The target, excinuclease ABC subunit C from Bacteroidota (possibly a single domain of it), poses a problem of mixed chemistry. Its strands and helices present a hydrophobic patch bordered by charged residues, and a binder must cover the patch without leaving polar groups cut off from both water and a partner.

Target sequence: MNYFYILFSENLNQYYVGHTSESLEERLRKHLSNHSGFTGKTKDWIVVYFEEFETKSLAYKRELEVKKWKSKVRIIKLIKSSAG

The starting minibinder has 68 residues, with a leading loop and two helices: QSPRGFRDMSPEEFERFFERLMRVLAEVYAEELESSKDARRVYREYMRNYRRAMRVYRRYYRMLFGEQ

Predicted complex (target, then binder):
């Protein structure tokens, strides 16, 4: 299964947008264990949103779409829509 | 066609998903604790981040399933 996902860090008050073909658990472990890159700045990342996709390309396309928003407000609205 | 996400989970699926993610946090911090010269700092950071994550997931549970 392939995922588009969003992490949130309260320490940074920031969102991270990514995609993976791994389980969300394993992907989160790599973010929390990685001491480099953007997500290496803190260890309080949590998964606050995800969508499942049949292919990695579809998940990646979704990541690029959301990254182009450059809008925290739109990301927050997307996250809240999952709560139905 | 709707993507699957949190809103498609049963309460039981959400609780198991949440437990798996909290286990990842605990395991990462256990590894850091073993390599750290300041175990009290590492443990305080873990507990703070654990409590923050708990608040977020409890809010999601309430929003998805309508419980307090």
């Amino acid at each position: 299964m392939n995922y588009f996902y969003i992490l949130f860090s309260e320490n940074l008050n920031q969102y991270y947008v990514g995609h993976t073909s791994e389980s969300l658990e394993e992907r989160l472990r790599k973010h929390l264990s990685n001491h480099s890159g953007f997500t290496g700045k803190t260890k309080d990342w949590i998964v606050v949103y995800f969508e499942e996709f049949e292919t990695k390309s579809l998940a990646y396309k979704r990541e690029l779409e959301v990254k182009k928003w450059k809008s925290k407000v739109r990301i927050i609205k997307l996250i809240k829509s999952s709560a139905g | 066609q709707s993507p699957r996400g949190f809103r498609d989970m049963s309460p039981e699926e959400f609780e198991r998903f949440f437990e798996r993610l909290m286990r990842v946090l605990a395991e990462v911090y256990a590894e850091e604790l073993e390599s750290s010269k300041d175990a009290r700092r590492v443990y305080r950071e873990y507990m703070r981040n654990y409590r923050r994550a708990m608040r977020v997931y409890r809010r999601y549970y309430r929003m998805l399933f309508g419980e307090q």

All structures and binding effects here are computed, not measured. Each design mutates the incumbent, the best binder so far. Residues belong to the binder unless labelled as the target's.

## Design 1: Arg7 and Arg48

Histidine in place of Arg7, with proline in place of Arg48, is predicted to strengthen binding. In the loop, Arg7 only grazes target Ser81 and Ser82, whereas histidine rests against both and target Tyr49, and hydrogen-bonds to the target backbone at Ile79 and Ser82. Pro48, in the second helix, has no lasting target contact, so histidine is the likelier contributor, though neither is tested alone. Both mutations carry forward.

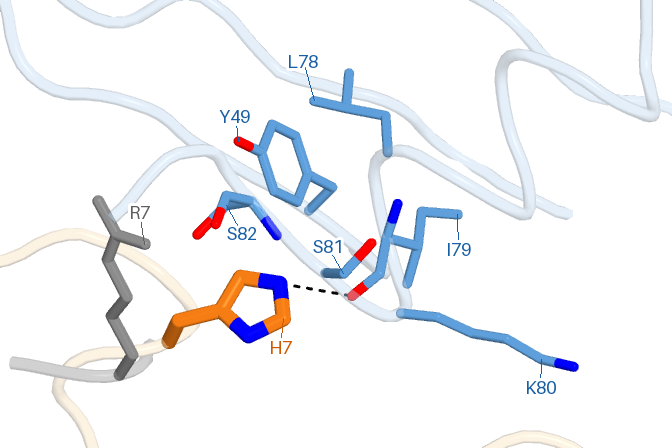
Histidine (orange) in place of Arg7 (gray), with target residues in blue, including Tyr49, Ile79, Ser81 and Ser82. These views use one predicted model apiece and draw its polar contacts as dashes; the description keeps to bonds found in a majority of the models.

## Design 2: Arg4 and Arg52

Tryptophan in place of Arg4 and lysine in place of Arg52 make a poorer predicted binder. Trp4 gains packing and a backbone hydrogen bond with target Glu52. On the second helix, however, lysine keeps only target Glu10, while arginine's broader tip also reaches target Asn11 and Asp44. That loss may outweigh the gain.

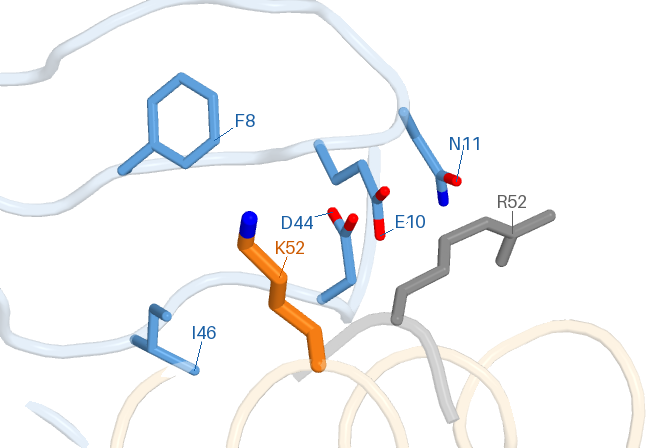
Lysine in place of Arg52, near target Glu10, Asn11 and Asp44.

## Design 3: Phe6

Leucine in place of Phe6 leaves predicted binding about the same, and the incumbent stays. The smaller loop residue loses target Val48 and Ile79 but keeps target Tyr49 and Phe50, including a backbone hydrogen bond to the latter. An aromatic ring seems dispensable here.

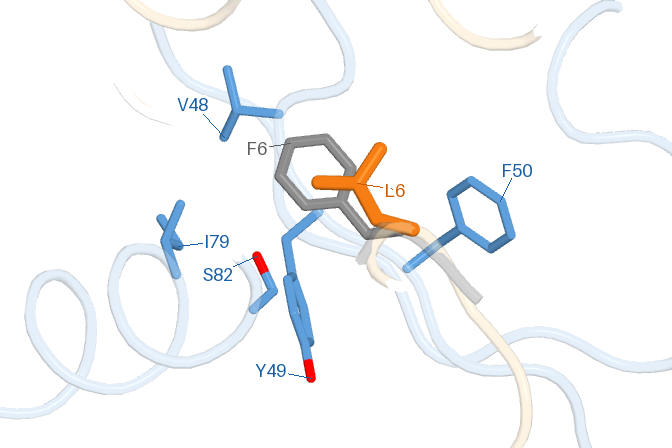
Leucine in place of Phe6, near target Val48, Tyr49, Phe50 and Ile79.

## Design 4: Phe6 and Phe17

With proline in place of Phe6 and tryptophan in place of Phe17, the modelled interface deteriorates. Proline, which has no amide hydrogen, loses the backbone bond to target Phe50 and contact with target Val48 and Ile79. On the first helix, Trp17 keeps target Val47 and Phe50 but leaves target Leu24. Either mutation could be responsible.

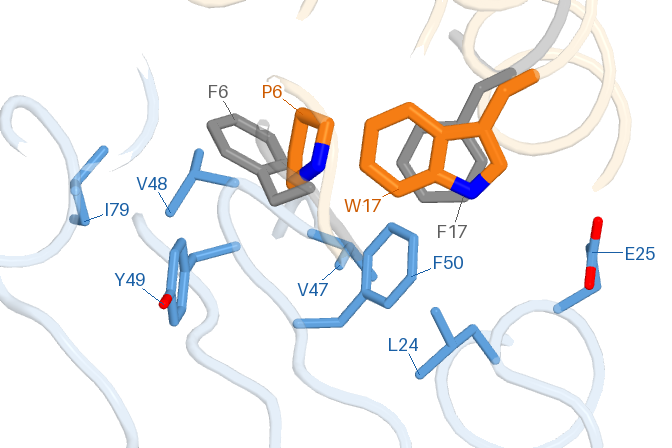
Proline in place of Phe6 and tryptophan in place of Phe17, near target Leu24, Val47, Tyr49 and Phe50.

## Design 5: Leu21

Glutamine in place of Leu21 comes out ahead in the prediction and joins the incumbent. This first-helix position gives up target Ile46, still lies against target Leu28 and Val47, and gains a hydrogen bond to the latter's backbone. The amide probably satisfies a polar group on the strand that leucine can only cover.

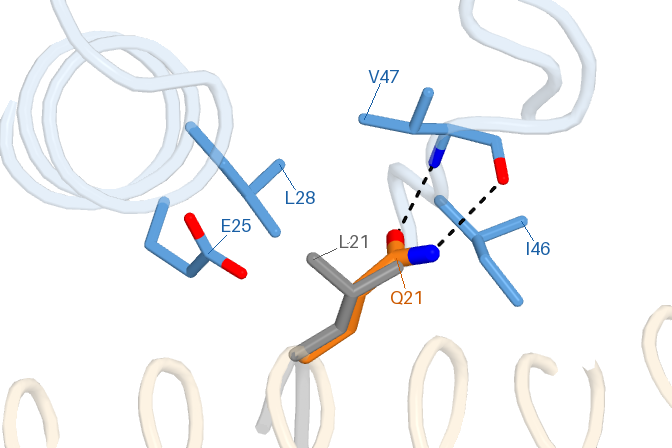
Glutamine in place of Leu21, near target Leu28, Ile46 and Val47.

## Design 6: Pro3 and Met63

Valine in place of Pro3 and glutamate in place of Met63 make little predicted difference, and neither is kept. Val3 trades packing against target Glu51 for a backbone hydrogen bond with target Glu52. Glu63, late in the second helix, loses target Ile79 but forms a salt bridge with target Lys80. These exchanges may cancel.

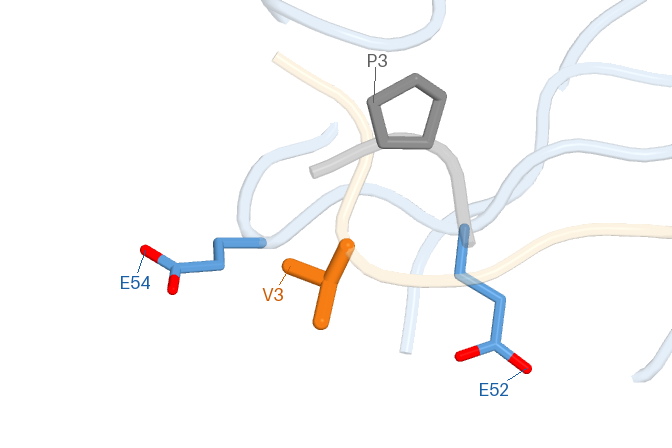
Valine in place of Pro3, near target Glu52 and Glu54, with the old binder overlaid on the new pose.

## Design 7: Phe6

Proline in place of Phe6, now alone, is predicted to weaken binding. It retains target Val48, Tyr49 and Phe50 and loses target Ile79. Leucine also loses that contact without apparent cost, which suggests that the trouble is proline's constraint on the loop backbone.

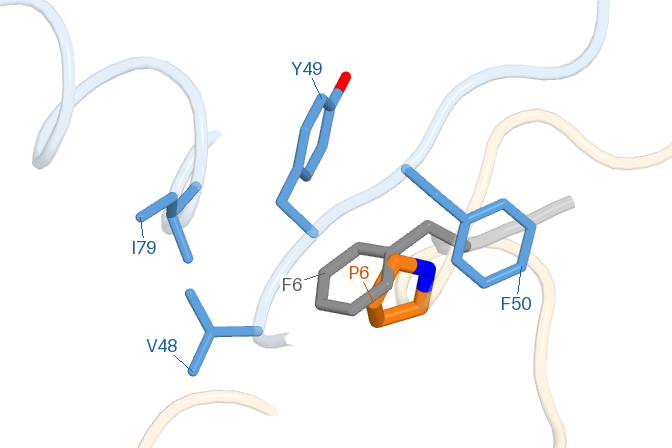
Proline in place of Phe6, near target Val48, Tyr49, Phe50 and Ile79.

## Design 8: Asn49 and Met63

With tryptophan in place of Asn49 and glutamate in place of Met63, predicted binding is weaker. Trp49, on the second helix, touches target Lys43 and Asp44 as asparagine does, and Glu63 repeats its earlier exchange. Elsewhere, His7 loses contacts with target Tyr49 and Leu78. Since design 6 tolerates glutamate, tryptophan's bulk is the likelier cause.

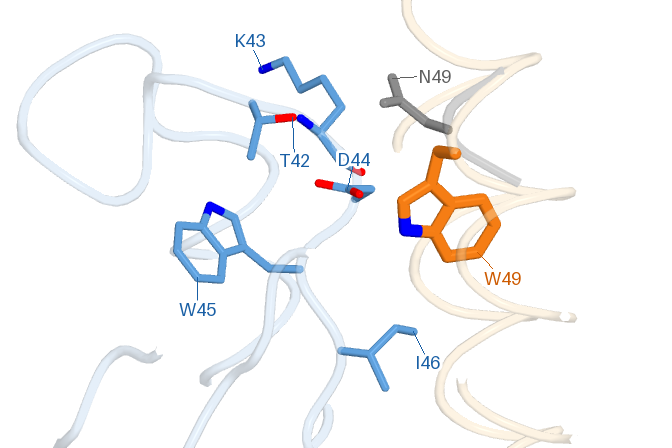
Tryptophan in place of Asn49, near target Lys43 and Asp44.

## Design 9: Gln21 and Glu32

Phenylalanine in place of Gln21 and aspartate in place of Glu32 give a far poorer predicted binder. Asp32 preserves the salt bridge to target Lys43. Phe21 adds contact with target Leu24 and Glu25 but forfeits the hydrogen bond to target Val47, and the extra packing apparently cannot compensate.

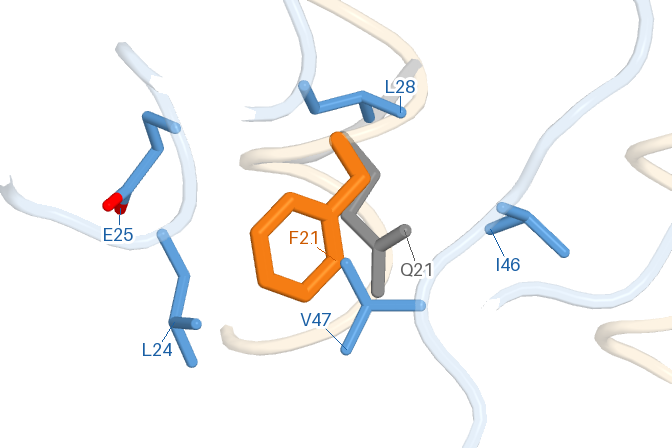
Phenylalanine in place of Gln21, near target Leu24, Glu25, Leu28 and Val47.

## Design 10: Tyr29 and Tyr60

Tryptophan in place of Tyr29 and valine in place of Tyr60 come out about level in the prediction and are not retained. Position 29 lets go of target Lys43. Val60 keeps target Val48 but loses target Ile79 and the hydrogen bond to target Tyr15. The contacts do not explain why this costs so little.

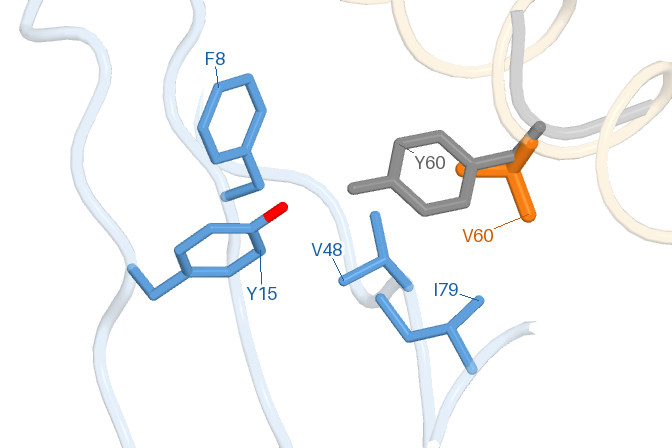
Valine in place of Tyr60, near target Tyr15, Val48 and Ile79.

## Design 11: Phe18 and Val28

Tyrosine in place of Phe18 and glutamate in place of Val28, both on the first helix, are predicted to weaken binding. Tyr18 loses contact with target Ile46. Glu28 adds target Ser33 but sets a charge against target Leu32, which valine meets with hydrocarbon. Either change could erode hydrophobic packing.

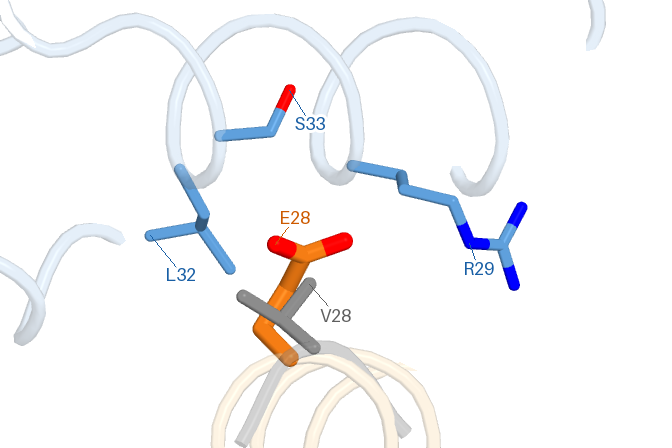
Glutamate in place of Val28, near target Arg29, Leu32 and Ser33.

## Design 12: Glu32 and Asn49

Serine in place of Glu32, with histidine in place of Asn49, comes out behind in the prediction. Short, neutral serine loses the salt bridge to target Lys43, while His49 keeps asparagine's contacts with target Lys43 and Asp44. The effects of lost charge and added bulk cannot be separated.

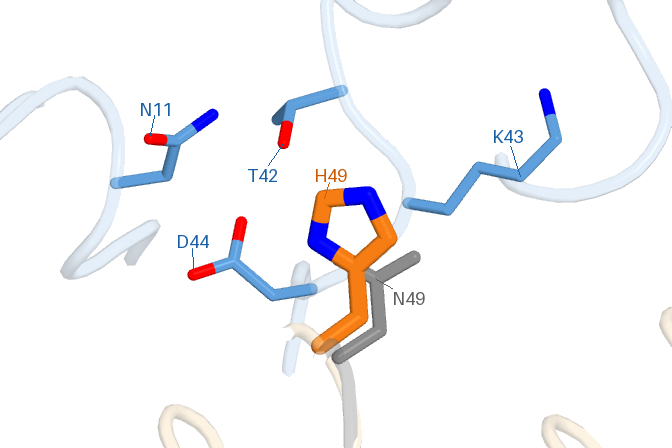
Histidine in place of Asn49, near target Lys43 and Asp44.

## Design 13: Arg20 and Asn49

With lysine in place of Arg20 and histidine in place of Asn49, the modelled interface deteriorates. Lys20 still touches target Glu25 but no longer forms a salt bridge. His49 keeps the same neighbours, yet Glu32 loses its bridge to target Lys43. Histidine is common to this design and the last, which casts suspicion without proving a cause.

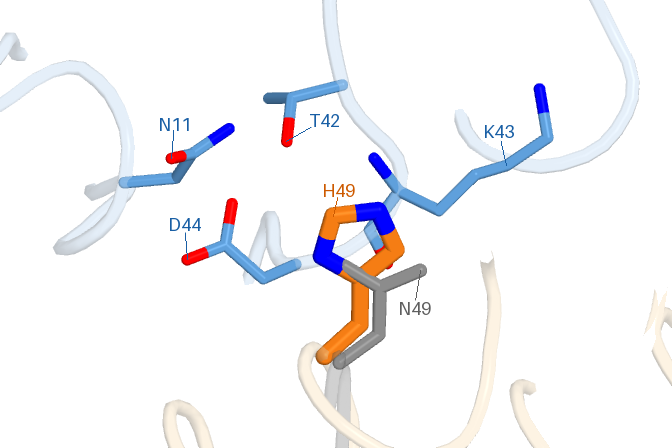
Histidine in place of Asn49, near target Asn11, Thr42, Lys43 and Asp44.

## Design 14: Val28 and Val56

Glutamate in place of Val28 and methionine in place of Val56 make predicted binding far weaker. Glu28 gains a salt bridge to target Arg29, and Met56 reaches target Glu10 as well as target Phe8 and Ile46. Nearby, Tyr60 loses its bond to target Tyr15. Charge beside target Leu32 or crowding by methionine may outweigh the new contacts.

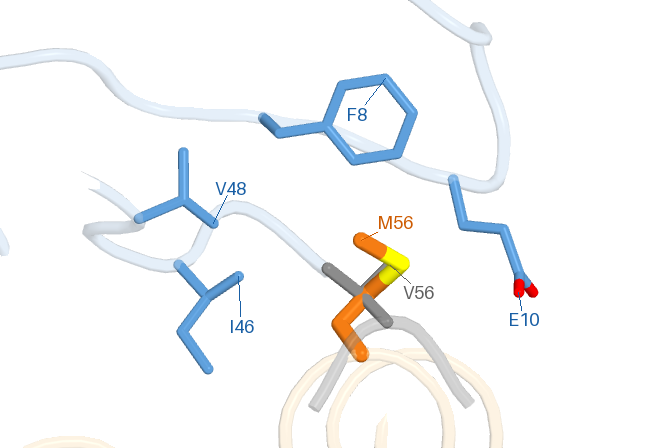
Methionine in place of Val56, near target Phe8, Glu10 and Ile46.

## Design 15: Pro3 and Gln21

Glycine in place of Pro3 and tyrosine in place of Gln21 come out far behind in the prediction. Gly3 makes the same exchange as Val3 in design 6. Tyr21, like Phe21, gains target Leu24 and Glu25 but loses the bond to target Val47, and Phe17 parts from target Leu24. The parallel suggests that aromatic rings suit position 21 poorly.

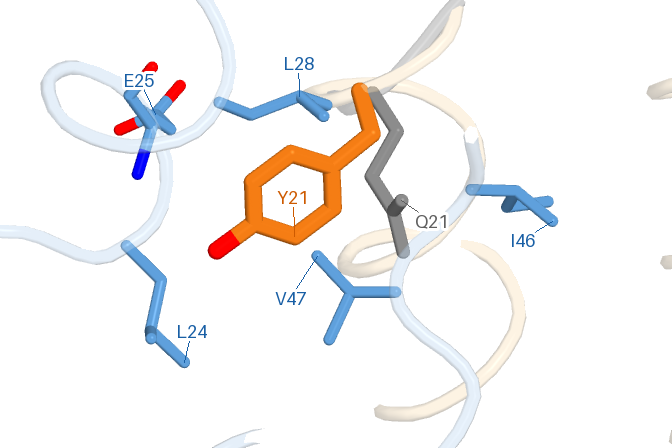
Tyrosine in place of Gln21, near target Leu24, Glu25, Leu28 and Val47.

## Design 16: Arg52

Isoleucine in place of Arg52 yields a poorer predicted binder, despite new contacts elsewhere from Val28 and Tyr46. It loses target Asn11 and puts hydrocarbon against target Glu10 and Asp44. This acidic patch probably prefers a positive residue, and design 2 hints that arginine's shape matters too.

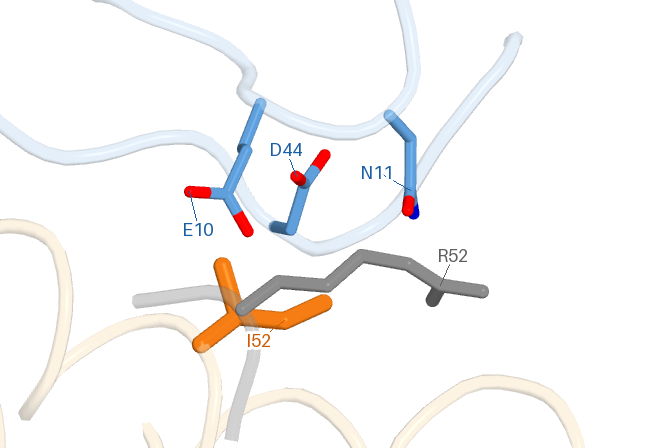
Isoleucine in place of Arg52, near target Glu10, Asn11 and Asp44.

## Design 17: Gly5 and Asn49

With serine in place of Gly5 and alanine in place of Asn49, the modelled interface improves, and both are kept. Ser5, like glycine, only brushes target Phe50, and Ala49 retains target Lys43 and Asp44. Target Lys43 now meets Glu45 and Tyr46 instead of Tyr29 and Glu32, and Glu27 settles against target Arg29. Small, helix-favoring alanine may permit this rearrangement, or serine may steady the loop.

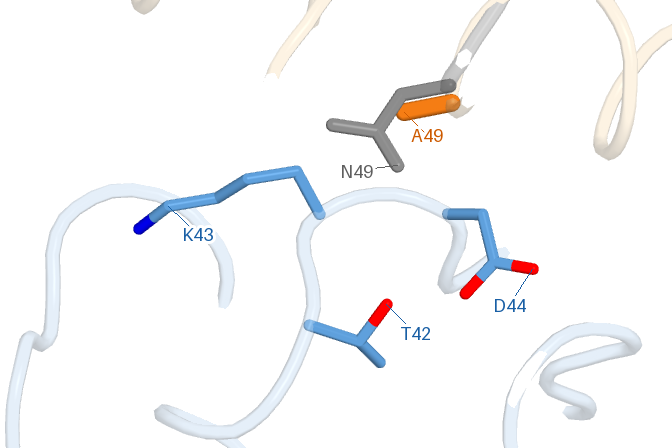
Alanine in place of Asn49, near target Thr42, Lys43 and Asp44.

## What the predictions favor

Design 17 is the best overall, a far better predicted binder than the start, with a confidently modelled interface. It carries Ser5, His7, Gln21, Pro48 and Ala49: QSPRSFHDMSPEEFERFFERQMRVLAEVYAEELESSKDARRVYREYMPAYRRAMRVYRRYYRMLFGEQ

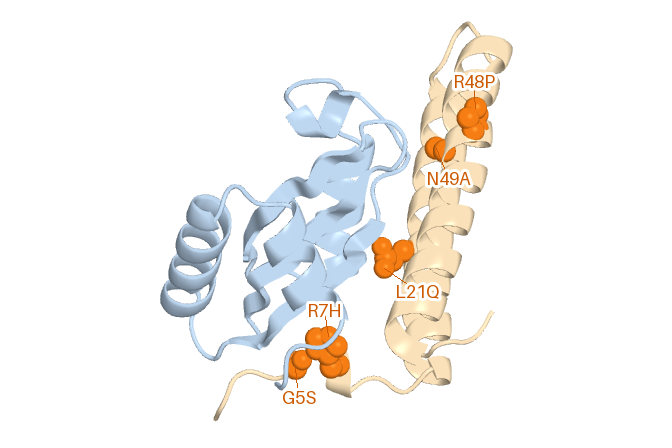
The final complex, with the target pale blue, the binder pale orange and side chains that differ from the start as orange spheres.

The predictions favor hydrophobic cover combined with hydrogen bonds to the target backbone. Phe6, Met9, Phe17, Phe18, Val56 and Tyr60 cover the target's strands, while Val24, Leu25 and Val28 line its adjoining helix. Smaller hydrophobic residues appear tolerable at positions 6 and 60. Glutamine at 21, bonded to target Val47, is the only gain traced to a single mutation, and histidine at 7 probably serves similarly at target Ile79.

At the rim, the favored design pairs Arg20 with target Glu25, Glu27 with target Arg29, and Arg52 and Arg55 with the acidic area around target Glu10, and it keeps position 49 small. The predictions disfavor proline at 6 and isoleucine at 52. On the less certain evidence of paired mutations, they also argue against aromatic rings at 21 and 49, glutamate at 28, methionine at 56, and lysine at 20 or 52.